Mutating a minibinder against dTDP-4-dehydrorhamnose 3,5-epimerase

The target is dTDP-4-dehydrorhamnose 3,5-epimerase from Oxalobacter. Its site is an exposed beta strand and the surrounding side chains, where a 63-residue minibinder pairs its own first strand and lays a helix alongside. Every structure and outcome here is computed, and none comes from a binding measurement.

Target sequence: MNITNTAIREVKIVNPDVFHDSNGFLIEDFNLETFGKALDHAVEFVDERLIHSGRHELMGLHYQLPPHAQEKLVHVTNGQTFQVAVDLRKSSPDFGKWIGTVVSDENRIRFWVPEGFGHGFVTLSDFADIAIGVTKAFDKESERCIRWDDPALEIDWHGIIAPRVSLKDLEGKLLYEAQVFV

Starting binder: NEEDRESVERMIKRLKKLKPGQNVEVTLFLDGEEFEFEIPLDDNFEELKKEIIKFLEDYLKSQ

The two are predicted to dock like this:
């Protein structure tokens, strides 16, 4: 596997290795130990979120506050999504900036969302099966949501302007109101 | 509707393959609403998984 930086370097793209056989491609699966070595710190996923999402359904922007802040590794086992990470660290030169990328069963990339970032996605295919490993347990009291359409963020959701969003996520805060990271 | 039915069927398949390893939260978007189920990693993991599968199977029958 190969790990690449995005324009916000803490946000990573994990590219699969490709092996050829007589009939096509054999892709080597993700290895957590190798990934932790590449990040230069140990990574342990303690909880996993399994999501099934339909066309143009949008979830996010989600994060948990300290001491329950999470790192996330996003994988799509079926379908195609546009995954977004937003820098919510007030001290960061990239505060309020975002990275978006397509994550699918065809490109087989994994999307790394570091601590201090909000995470969201929108489903581009008829449906998607998403698995998210997280490094801290789910904690409802520390869980926060920022509006997907906050004008201060200017997120382009891959051209989708009228996504289907849950009532819970529609009640998310605007960035200027939100409790975020230092 | 047919999209919700397919969503449930696919989640049942994922859950049947799920091995204990960590706490799991399952999320579906059904009837325009987000449904969440938790499967803690404890002695009841397989039993709770089976109960969730049964709930989803019953949902399919109600369609």
């Amino acid at each position: 596997m190969n790990i690449t930086n995005t324009a916000i370097r803490e946000v990573k793209i994990v590219n699969p290795d490709v092996f050829h056989d007589s009939n096509g491609f054999l892709i080597e699966d993700f290895n957590l130990e190798t990934f932790g070595k590449a990040l230069d710190h140990a990574v342990e996923f303690v909880d996993e979120r399994l999501i099934h999402s339909g066309r143009h359904e949008l979830m996010g922007l989600h994060y948990q506050l300290p001491p329950h802040a999470q790192e996330k590794l996003v994988h799509v086992t079926n379908g195609q999504t546009f995954q977004v990470a937003v820098d919510l660290r007030k001290s960061s030169p990239d505060f309020g900036k975002w990275i978006g990328t397509v994550v699918s069963d065809e490109n087989r990339i994994r999307f790394w969302v570091p601590e201090g970032f909000g995470h969201g996605f929108v489903t581009l295919s008829d449906f998607a099966d998403i698995a998210i490993g997280v490094t801290k347990a789910f904690d409802k009291e520390s869980e926060r949501c920022i509006r997907w359409d906050d004008p201060a963020l200017e997120i382009d959701w891959h051209g989708i302007i009228a996504p289907r969003v849950s009532l819970k996520d529609l009640e998310g805060k605007l960035l200027y109101e939100a409790q975020v990271f230092v | 509707n047919e999209e919700d039915r397919e969503s449930v069927e696919r989640m049942i398949k994922r859950l049947k393959k799920l091995k204990p390893g960590q706490n799991v939260e399952v999320t579906l978007f059904l009837d325009g609403e987000e449904f969440e189920f938790e499967i803690p990693l404890d002695d009841n993991f397989e039993e709770l998984k089976k109960e969730i599968i049964k709930f989803l199977e019953d949902y399919l029958k109600s369609q």

At the start, binder N23, E25 and T27 form backbone hydrogen bonds along target V46, E48, L50 and H52. Each mutant is built on the best binder so far, the working design, and compared with it.

If you make E25M in the starting binder, predicted binding goes up. This first-strand position keeps its backbone bonds and its contact with target F138, but trades a salt bridge to target R49 for packing against it. A flexible nonpolar side chain probably suits the aromatic ring and the arginine's hydrocarbon stem. E25M is carried forward.

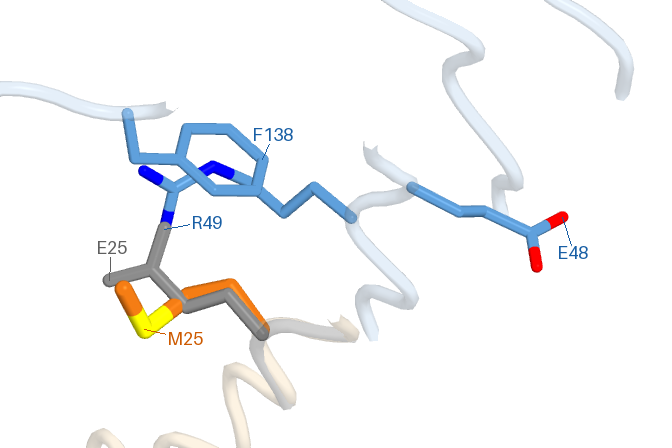
E25M near target E48, R49 and F138, with the old side chain gray, the new one orange and target residues blue. Throughout, dashed lines are the polar contacts of just the one model drawn; the discussion ignores those that don't recur across predictions.

L28Q+E34L, when placed in the working design, shifts predicted binding unfavorably. Binder position 28 only grazes target H52 either way. On the second strand, position 34 gives up a hydrogen bond to target S166 and leans against target M59. Either mutation could be responsible, and both are dropped.

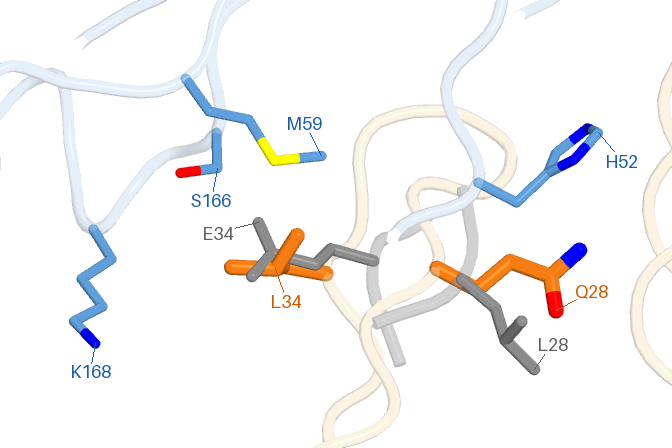
L28Q+E34L with target H52, M59, S166 and K168.

Were the binder to take on S7A, the expected result would be better binding. This helix position swaps a hydrogen bond to target H52 for nonpolar contact with it. Binder R10 also settles against target H52 and F127, and binder E3 gains a salt bridge to target R164, though binder F29 loses a backbone bond. The benefit may come from this broader resettling. S7A stays.

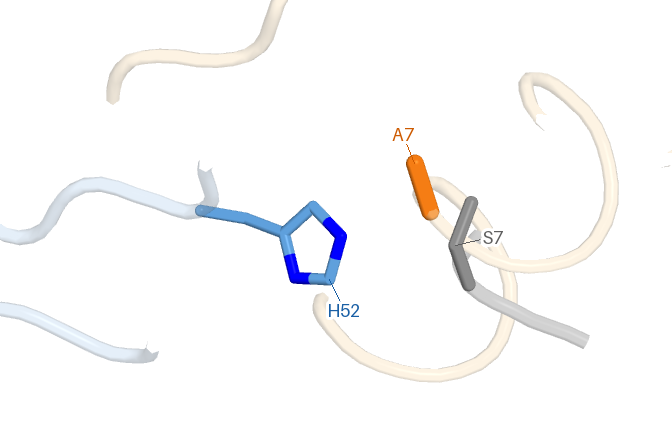
S7A beside target H52, with the old binder laid onto the new pose.

If you make Q22K, predicted binding stays about where it was. The loop glutamine hydrogen-bonds to the backbone of target F45, whereas lysine lies along target F45, V46 and D47. The exchange looks roughly even, and the working design keeps Q22.

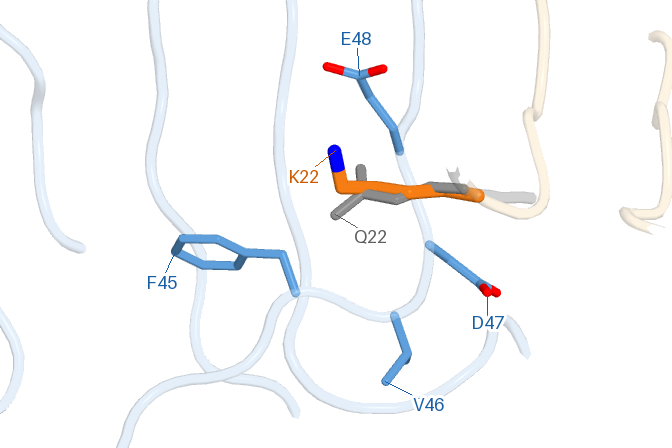
Q22K with target F45, V46, D47 and E48.

Putting E3Q+T27L into the working design lowers predicted binding. In the helix, Q3 escapes repulsion from target E57 but loses the salt bridge to target R164. On the strand, L27 preserves the backbone pairing and contacts with target I51 and M59, but lacks the hydroxyl that bonds to target R49. Either polar loss could matter, and neither mutation is kept.

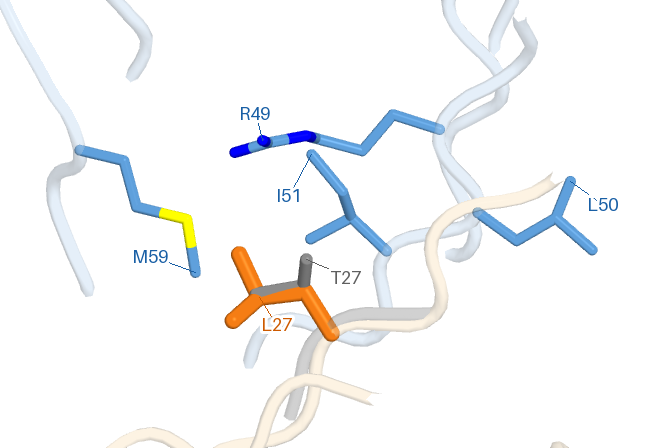
T27L with target R49, L50, I51 and M59.

Were the binder to take on R14Y+L28I, the result would be a large predicted loss of binding. From the helix, R14 rests on target L50, forms a salt bridge with target D129 and hydrogen-bonds to the target backbone at I51 and I130. Tyrosine is unlikely to reproduce that network, while binder L28 has little contact to lose. The mutant cannot be placed reliably on the target, however, so blaming R14Y is only an inference. The pair is discarded.

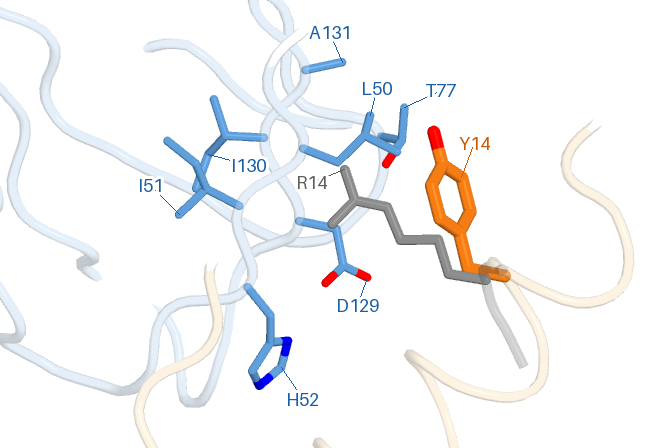
R14Y with target residues including L50, I51, D129 and I130.

If you make R14V+E34T, modelled binding goes down. The short valine hardly reaches target L50 and D129 and offers none of arginine's polar bonds. T34 also gives up the salt bridge that binder E34 now makes with target K168. The two effects are not separated, and the working design stands.

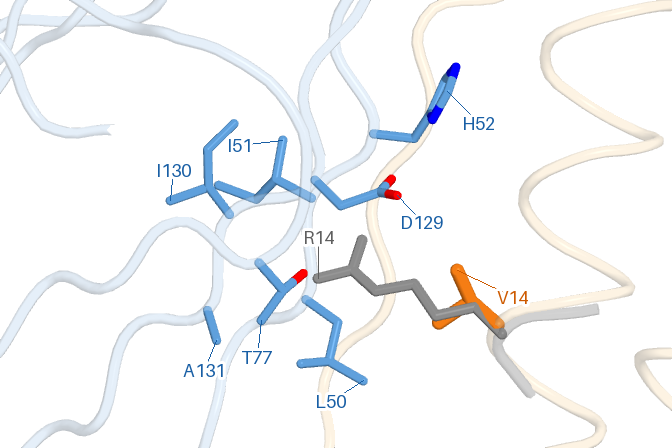
R14V with target residues including L50, I51, D129 and I130.

E6R+E38K, added to the working design, shifts predicted binding favorably. Neither the helix position nor the second-strand position touches the target steadily, before or after. Binder N23 gains a hydrogen bond to the backbone of target V46, but the contacts do not really explain the result. Both charge reversals are carried forward.

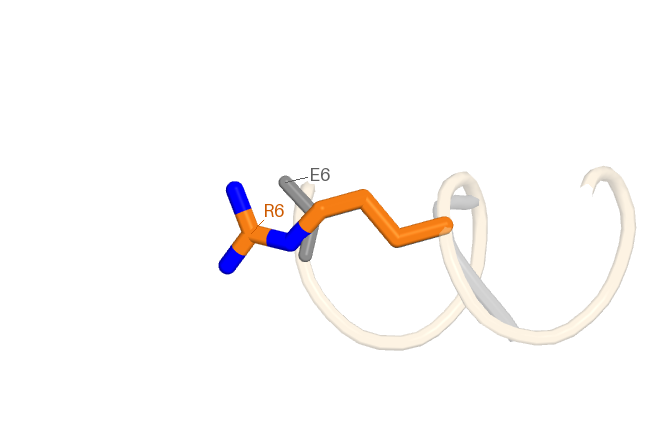
E6R, with no target residue close enough to be drawn.

Were the binder to take on R10S+Q22K, predicted binding would improve. In the helix, R10 lies against target H52 and F127, while the smaller serine hydrogen-bonds to target D129. Binder R6 now reaches target F127, and binder M11 moves from target H52 to L50. K22 still touches target F45 but loses glutamine's hydrogen bond. Since Q22K changed little earlier, serine is the likelier contributor, although the background differs. Both are kept.

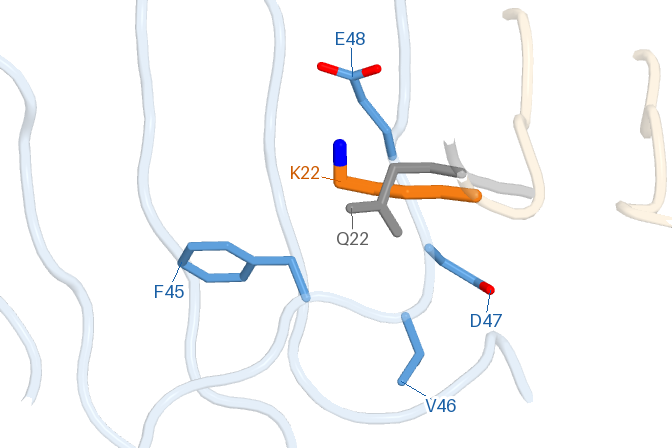
Q22K with target F45, V46, D47 and E48.

If you make S10R+T27I, computed binding falls. Restoring arginine removes the hydrogen bond to target D129, along with the new contacts of binder R6 and M11. Isoleucine maintains the strand pairing and touches target R49, I51 and M59, but loses the hydrogen bond to R49. Either change may hurt, and both are left out.

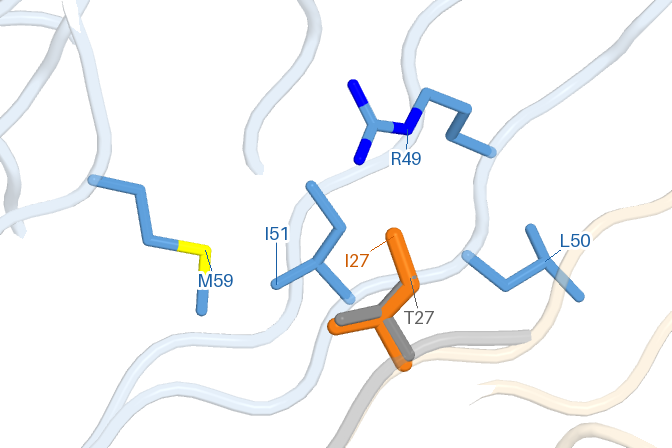
T27I with target R49, L50, I51 and M59.

S10F+E34A, when placed in the working design, sharply weakens predicted binding. Like arginine, F10 sits against target H52 and F127 with no bond to D129, and binder M11 again leaves target L50. Alanine removes the salt bridge to target K168. Bulk at binder position 10 may keep the helix from seating well. The pair is rejected.

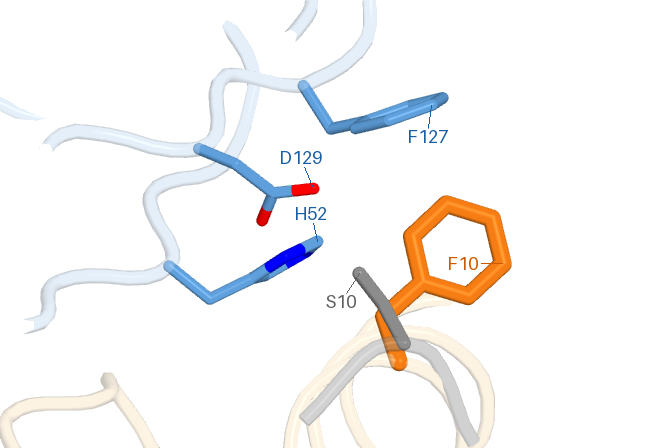
S10F with target H52, F127 and D129.

Were the binder to take on F29W, you would expect essentially no change in binding. The larger ring on the first strand keeps target E57 and S166 as neighbors and exchanges target M59 for R164 and V165. Either aromatic seems to serve, so F29 remains.

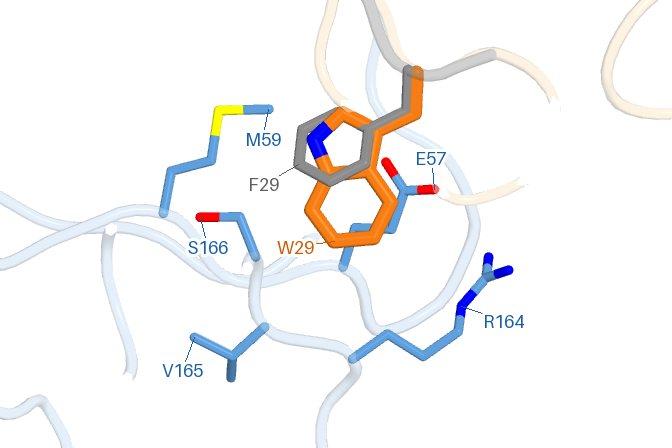
F29W with target E57, M59, R164, V165 and S166.

If you make E34Q, predicted binding holds about level. Glutamine loses the salt bridge and only brushes target S166 and K168. That bridge therefore looks dispensable, which points toward R14V and S10F in the earlier pairs, though threonine and alanine need not behave like glutamine. E34 stays.

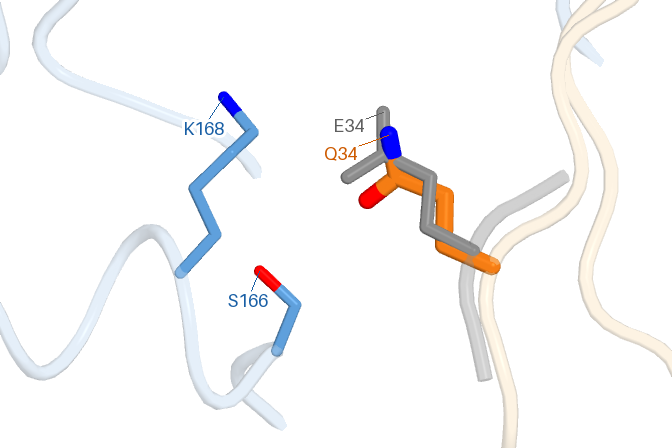
E34Q with target S166 and K168.

S10R+F29W, introduced into the working design, moves predicted binding downward. Tryptophan makes the same contacts as it does alone, while arginine again costs the bond to target D129 and the contacts of binder R6 and M11 with target F127 and L50. Because F29W alone is about neutral, S10R is the probable cause. Neither is adopted.

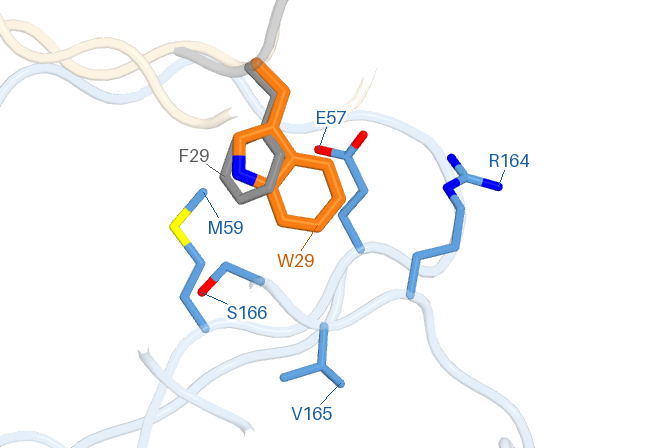
F29W with target E57, M59, R164, V165 and S166.

Were the binder to take on R14K+K22F, the predicted loss of binding would be large. Lysine retains contact with target L50 and the salt bridge to target D129, but not the bonds to the target backbone at I51 and I130. Binder S10 and M11 lose their contacts too, while F22 spreads along target F45 through E48. Positive charge alone seems insufficient at position 14, though K22F may share the blame. Both are dropped.

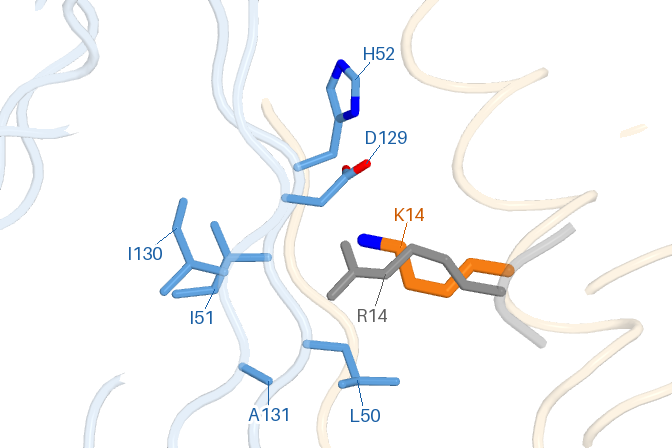
R14K with target residues including L50, I51, D129 and I130.

The best design overall is E6R+S7A+R10S+Q22K+E25M+E38K. It is predicted to bind far better than the start, with a confidently modelled interface.

Final binder: NEEDRRAVESMIKRLKKLKPGKNVMVTLFLDGEEFEFKIPLDDNFEELKKEIIKFLEDYLKSQ

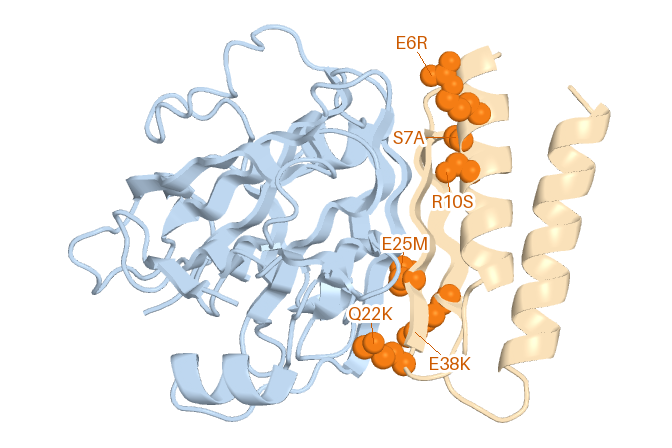
The whole final complex, with the target pale blue, the binder pale orange and side chains that differ from the start as orange spheres.

For this target, the predictions favor a strand that pairs through binder positions 23, 25 and 27, with methionine at 25 against target R49 and F138. On the helix, they favor alanine at 7 against target H52, serine at 10 bonding to target D129, and arginine at 14 reaching both D129 and the target backbone. Threonine is the safer choice at 27, although replacements at 14 and 27 appear only in pairs. Positive residues at 6 and 38 are favored together, for unclear reasons.

There is latitude for phenylalanine or tryptophan at binder position 29, glutamine or lysine at 22, and glutamate or glutamine at 34. The predictions mainly argue against putting a bulky side chain at 10 or replacing R14, even with another positive residue.